Side-chain swaps in a minibinder against a YqgE/AlgH family protein

The target was a YqgE/AlgH family protein from a Planctomycetia bacterium, possibly a single domain of it.

Target sequence: MAVSLTGKLLVASRDLNDSHFSRTVVLLLHHDGEGAFGLVINRRSSVRLSDIWSRVGEGTCPHDLPVMVGGPVEGPLVVMHTNAMLGEMEVAPGVHFTSQREHFSALLQQACEPLKVVIASSGWSGGQLESELAEGAWEVADATRELIFGDDETLWQQISRHLADQRLVESLGIRHVPVRPWHN

The 64-residue binder began as: MSEKVKELIEKNPGFDFVEAKSGEPFIIFYDKEGQLWIYLIDEEDPDYEEILLEKIEKAKELQQ

Predicted starting complex, target first:
Amino acid sequence: MAVSLTGKLLVASRDLNDSHFSRTVVLLLHHDGEGAFGLVINRRSSVRLSDIWSRVGEGTCPHDLPVMVGGPVEGPLVVMHTNAMLGEMEVAPGVHFTSQREHFSALLQQACEPLKVVIASSGWSGGQLESELAEGAWEVADATRELIFGDDETLWQQISRHLADQRLVESLGIRHVPVRPWHN
Amino acid sequence: MSEKVKELIEKNPGFDFVEAKSGEPFIIFYDKEGQLWIYLIDEEDPDYEEILLEKIEKAKELQQ
């Protein structure tokens, strides 16, 4: 493996029809020669933060966030957030993650925003992700705070369109696309 | 909820069996390391009772 994709987004191609990954965006938390581990960041469960509030916080639930499903692999609940003081590790620029009870209890008590609450995860064995990339199952994008905490319901369409626009620009030999002050 | 699922819940009182506002059931518990787990239950899966039993047993292992 020449280059790690740790901290990048995997964006499911339109042709990926797997029920767990169709139309998904995955934040890779780890990728090396022995495999990969990540979280789907745009798939909601039927459970909301208010449904679990009695076990994670006190008083009135400050925000009614959905609990996201990070993939088919069981794992503890994790919280992605932007408070460096309450994180176990930085998973993307300015984005931190914790699975520790004391950390997410504090985040919730302080009513910190933004938050993304995820259960379960996604895994790849050694060579598997590389094979899937070679087959065109995934495209790769940079992870940003804005994408991770943005509108999960439109995220896949947003990134897919951006990547398709990039391919079109490259195929036409255009090396620079002007940035506009607003986007319609 | 089937009578067999109700019996499984009664036999396993050490777990929080919770119904979301949407009506969907889930299991919630802390493991021995203090990490929170949520197992979603798909009542429309024809094997959901077997799956539920497997989830309960896994949860017990994580609490030991």

The site combined helical residues of the target, including D51, I52, R55, V56 and R101, with loop residues such as S46, V47, E74 to L77, S99 and I119. The binder faced it mainly with three strands, while its second helix reached target E74. All structures and binding outcomes here came from computational prediction, and none was measured. Each variant was compared with the parent sequence, meaning the best design up to that point.

The first variant, F15V, was predicted to bind more tightly than the starting design. Neither phenylalanine nor valine at this binder loop position touched the target steadily, so the contacts did not explain the gain. V15 was carried forward.

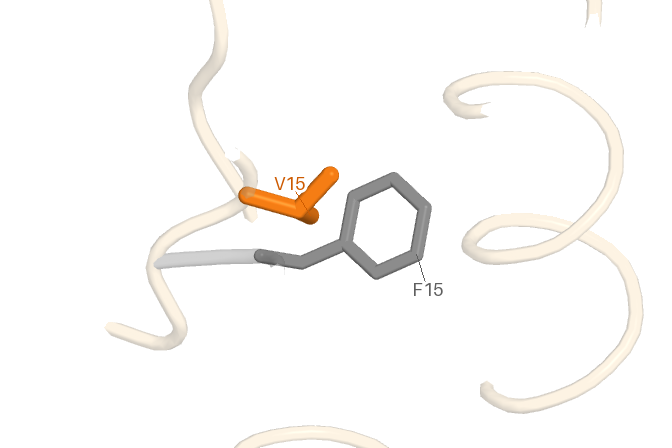
F15V, with the old side chain gray and the new one orange; target residues, blue in these close-ups, are too distant to appear. Here and below, any dashes link polar atoms that lie close in one sampled model; the text goes by what most predictions agree on, which may be fewer bonds.

With F17Y applied, binding was expected to persist unchanged. The added hydroxyl in strand 1 found no steady target partner, and although binder Y30 now packed against target F104, the parent sequence stayed.

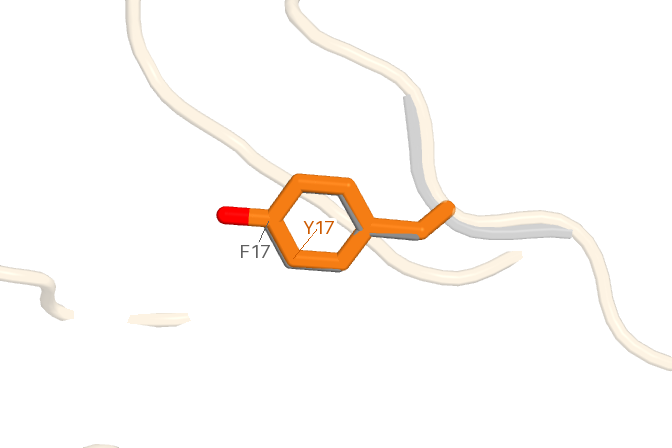
F17Y, with no target residue near enough to draw.

The E57R variant performed on par with the parent in the prediction. This charge reversal in helix 2 involved no steady target contact. Binder D16 stopped packing against target R55 at no apparent cost, and the swap was left behind.

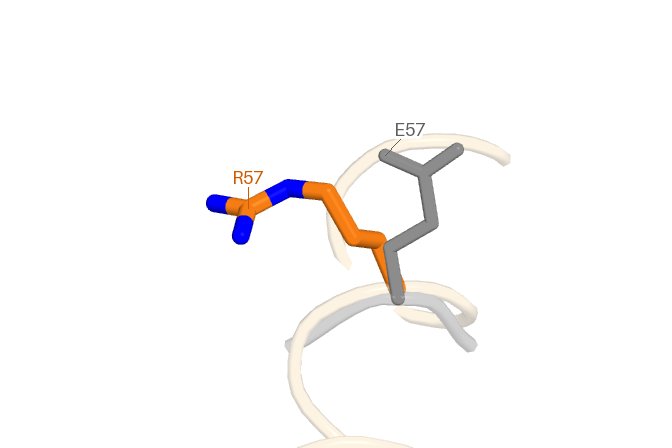
E57R, with no target residue within drawing range.

E43T left the modelled complex about as stable as before. It removed a charge from a binder loop where neither residue engaged the target, and it was not kept.

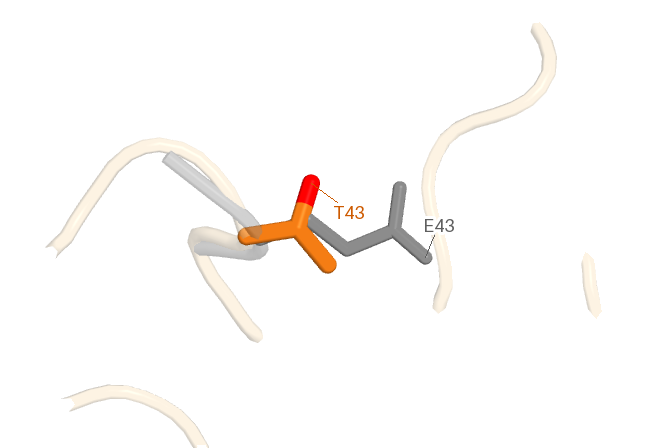
E43T, with no target residue close by.

Set against the parent, the combination I28R, Y30H, L36M and K55L was predicted to be weaker. In strand 2, R28 traded packing on target I52 for a hydrogen bond to its backbone, and H30 lacked the tyrosine's bond to the target R55 backbone. In strand 3, M36 added packing on target I52. Salt bridges disappeared between binder 55 and target E74 and between binder D16 and target R55. Those losses plausibly contributed, but no swap could be blamed alone, and the set was dropped.

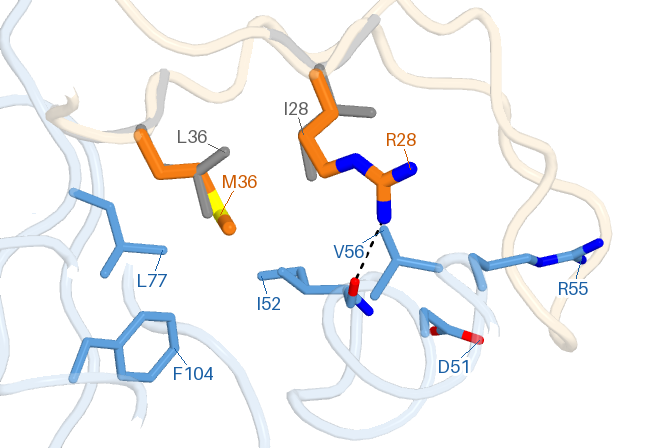
L36M and I28R among target D51, I52, R55, V56, L77 and F104.

For D16E, E24Q, I38V and Y39L together, computed affinity increased. The longer E16 in strand 1 kept the salt bridge to target R55. In strand 2, neutral Q24 hydrogen-bonded to target S46 and packed on V47, where glutamate had only rested against S46. The smaller V38 and L39 in strand 3 kept their target partners, I52 and I119 for the former and E74 for the latter.

Binder S22 also gained a further hydrogen bond to target S46, and binder V18 met target R55, while binder F26, I28 and Y30 gave up some contacts with target I52 and R55. A better polar fit around S46 may have helped, though the swaps were not tested separately. All four entered the parent sequence.

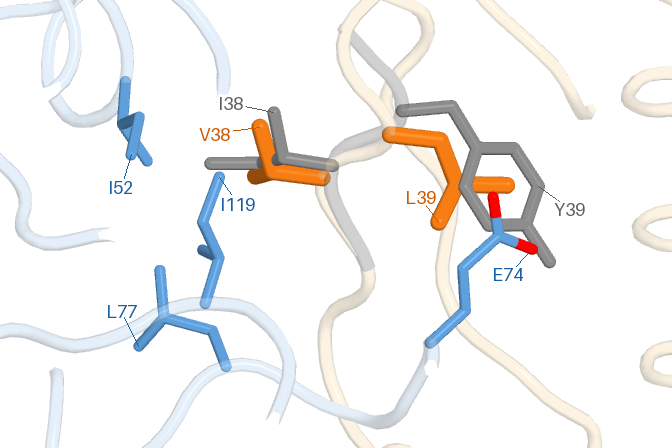
I38V and Y39L beside target I52, E74, L77 and I119.

The variant carrying E16S, Y30R, Q35R and L40N was predicted to be a far looser binder. S16 lost the salt bridge to target R55, and polar N40 in strand 3 barely reached target I119, which leucine had packed against. R30 paired with target E102 but sat near the like charge of R101, and R35 lost glutamine's hydrogen bond to target S99. Lost pairing, lost packing and repulsion probably added up, and the parent stood.

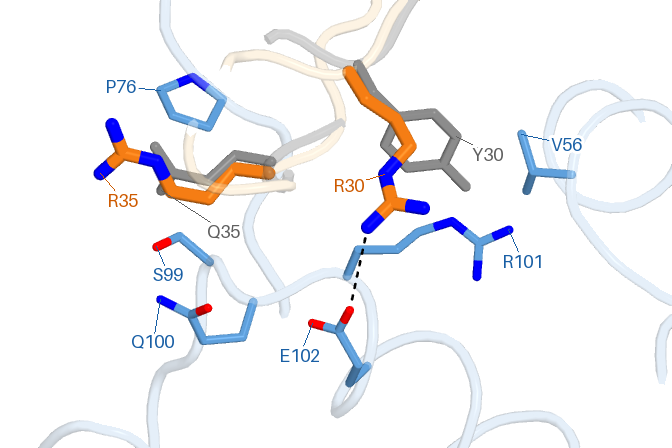
Q35R and Y30R near target V56, P76 and S99 to E102.

When Q35L was applied, binding was expected to hold steady. Leucine in strand 3 still packed on target P76 and S99 but could not hydrogen-bond to S99, suggesting that this bond was dispensable. Q35 was retained.

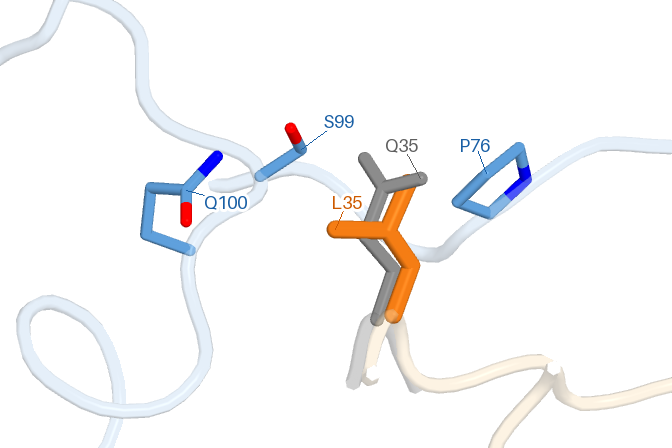
Q35L next to target P76, S99 and Q100.

E57R, tried on the current parent, performed about as well as that parent in the model. The helix position again made no steady target contact, and the swap was not adopted.

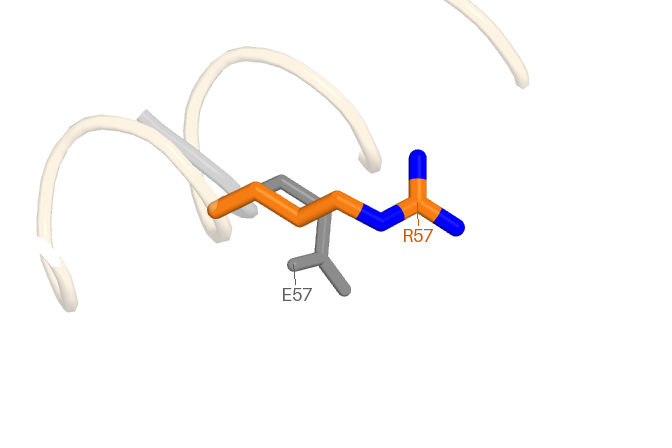
E57R, again with no target residue close enough to show.

Together, V18Q, Q24S, I28F and Q35H destabilized the predicted complex. Q18 only grazed target R55, and the shorter S24 kept its bond to target S46 but lost V47. The bulky F28 lay on target R55 instead of V56, while H35 kept its packing without the bond to target S99. Binder S22 also loosened on target S46. Contacts gained elsewhere apparently did not compensate, and the variant was discarded.

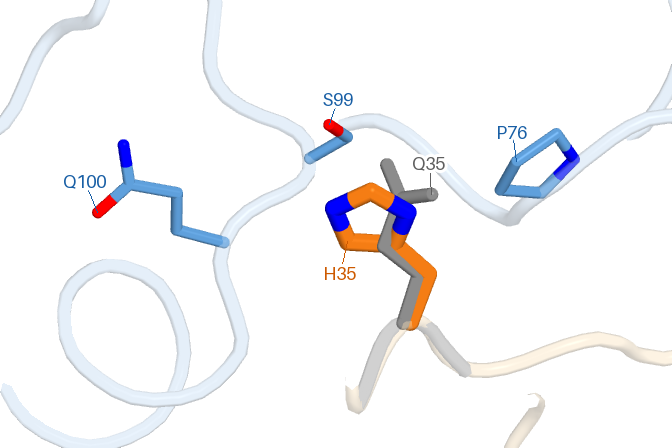
Q35H with target P76, S99 and Q100.

Compared with the parent, E16Q, S22A, L40H and K58E came out far weaker in the prediction. Q16 packed on target R55 but had no charge for a salt bridge. A22, lacking a hydroxyl, lost hold of target S46, and neighbouring binder A20 and K21 let go of target D51. In helix 2, E58 replaced a salt bridge to target E74 with a like-charge encounter, whereas H40 still packed on target I119. The loss of several polar anchors was the likely cause, and none of the swaps was kept.

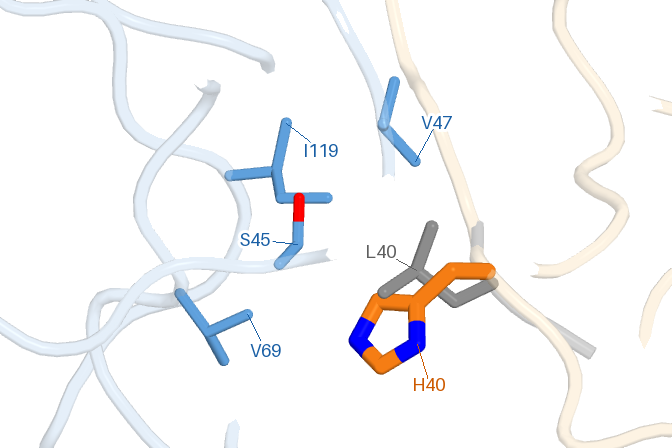
L40H among target S45, V47, V69 and I119.

With K21E, predicted affinity roughly matched the parent's. This binder loop residue bonded to target D51 through the backbone, which probably explained why a like charge nearby was tolerated. K21 stayed.

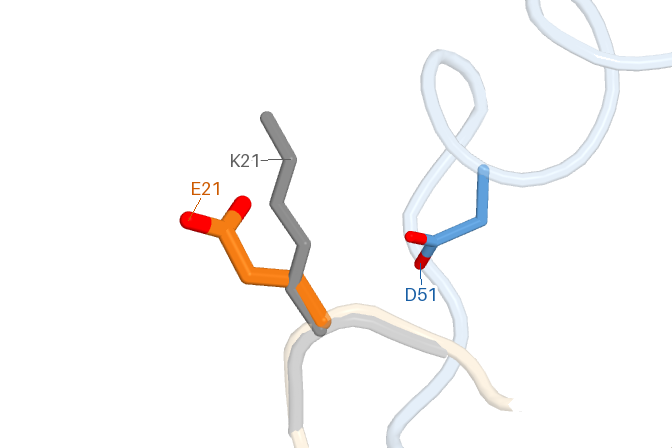
K21E beside target D51.

The variant combining K21G, Q24Y, Q35F and W37S was modelled as a much looser binder, and its pose shifted. G21 lost the backbone bond to target D51, Y24 left target S46 and V47, and F35 moved off target P76 toward Q100. In strand 3, tryptophan had covered target E74, G75 and P76, a stretch the small serine hardly touched. The salt bridge from binder E16 to target R55 also broke. With the whole binder displaced, individual effects could not be separated, and the parent remained.

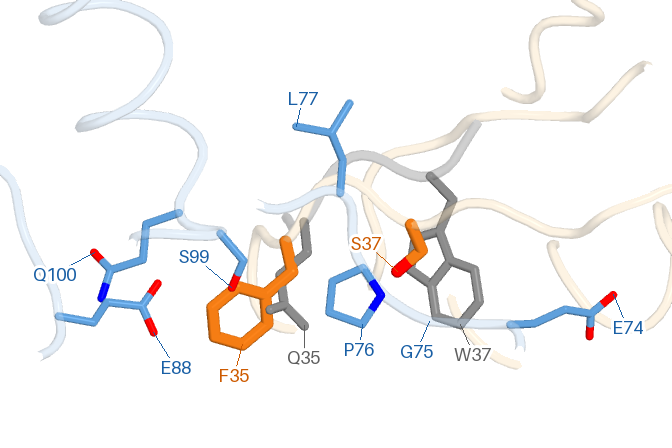
Q35F and W37S with target E74 to L77, E88, S99 and Q100.

With Y30H alone, binding was expected to stay about the same. Histidine packed on target V56 and R101 as tyrosine had, so a smaller ring seemed sufficient. This hinted that its companion swaps had caused the earlier loss, although the parent had since changed. Y30 was retained.

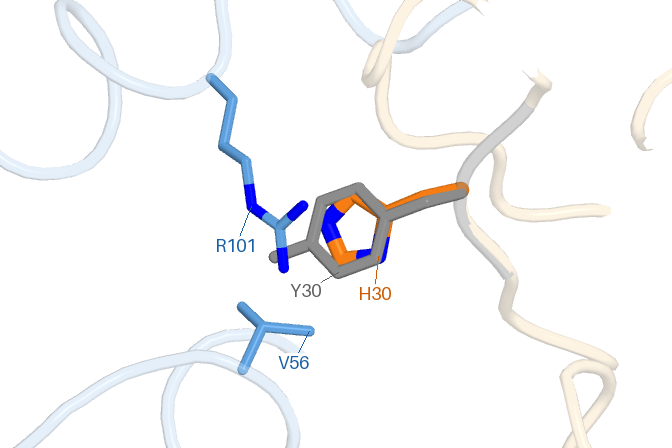
Y30H against target V56 and R101.

The W37Y variant was predicted to perform level with the parent. Tyrosine gave up target E74 but still covered G75 and P76, suggesting that a ring over these two was enough. W37 stayed.

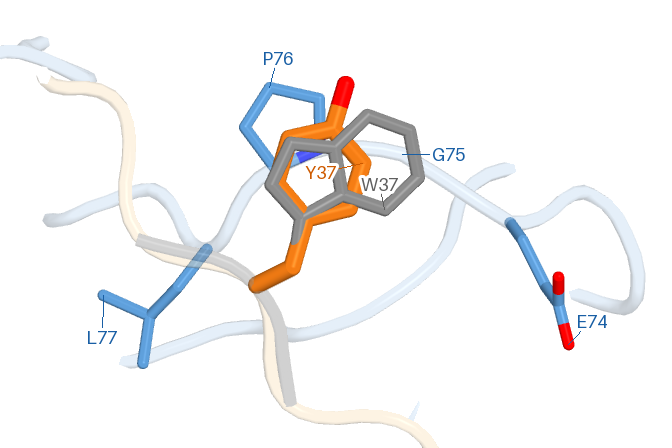
W37Y over target E74, G75, P76 and L77.

V18S, S22P, I28G and Y30I jointly made the modelled complex less stable. S18 still touched target R55, but P22 lost the hydrogen bonds to target S46. G28, with no side chain, scarcely met target V56, and I30 kept only target R101. The links from binder E16 to target R55 by salt bridge and from binder K21 to target D51 also went. Thinner packing and fewer polar anchors probably both mattered, and the set was dropped.

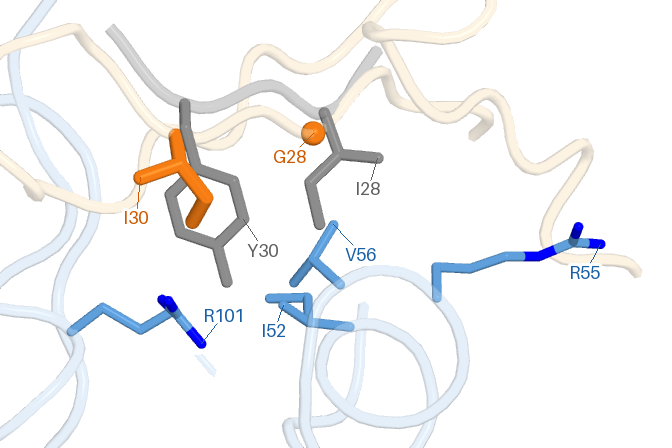
Y30I and I28G near target I52, R55, V56 and R101.

Measured against the parent only by prediction, I28T, Q35H, L36D and L40Y were weaker. New hydrogen bonds ran from T28 to target R55, H35 to target Q100 and Y40 to target S45 and S46. D36 kept its backbone bond to target L77 and formed a salt bridge with R101. However, position 36 no longer packed on target V56 and F104, and position 28 also left V56. The polar gains may not have repaid the loss of hydrophobic cover, and the swaps were not kept.

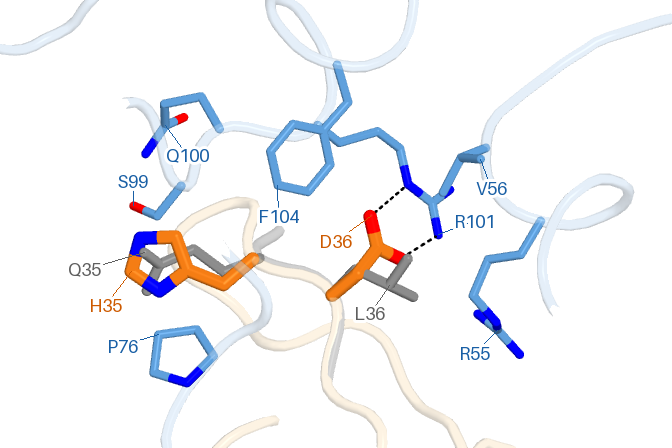
L36D and Q35H with target R55, V56, P76, S99 to R101 and F104.

The best design overall carried F15V, D16E, E24Q, I38V and Y39L. It was predicted to bind better than the start, through a confidently modelled interface.

Final sequence: MSEKVKELIEKNPGVEFVEAKSGQPFIIFYDKEGQLWVLLIDEEDPDYEEILLEKIEKAKELQQ

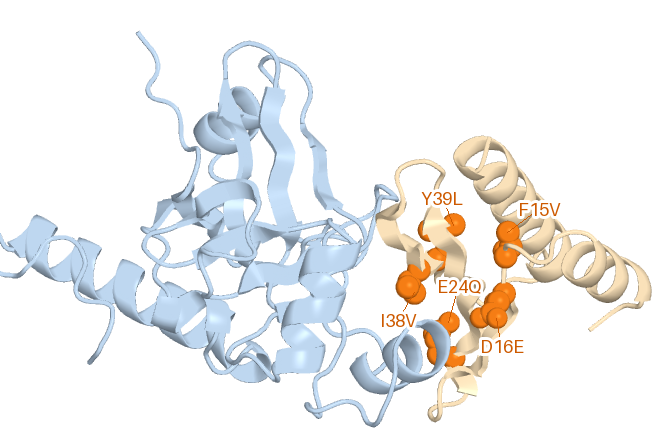
The final complex, with the target pale blue, the binder pale orange and side chains differing from the start as orange spheres.

For this target, the predictions favored a hydrophobic strand face bordered by polar anchors. Binder I28, L36, V38 and L40 supplied aliphatic cover for target V56, F104, I52 and I119, with F26 on target V47 and the backbone of position 36 paired with target L77. Rings suited binder position 30, against target V56 and R101, and position 37, over target G75 and P76. At the edges, the favored pattern was an acid at binder 16 for target R55, serine at 22 and glutamine at 24 for target S46, and lysines at 55 and 58 for target E74. Binder positions 17, 21, 35, 43 and 57 tolerated the single swaps tried.

The predictions disfavored charged or polar replacements at binder 28, 36 and 40, a very small residue at 28 or 37, removal of the serine at 22, broken salt bridges, and like charges facing target E74 or R101. These cautions came from grouped swaps, so each remains an inference.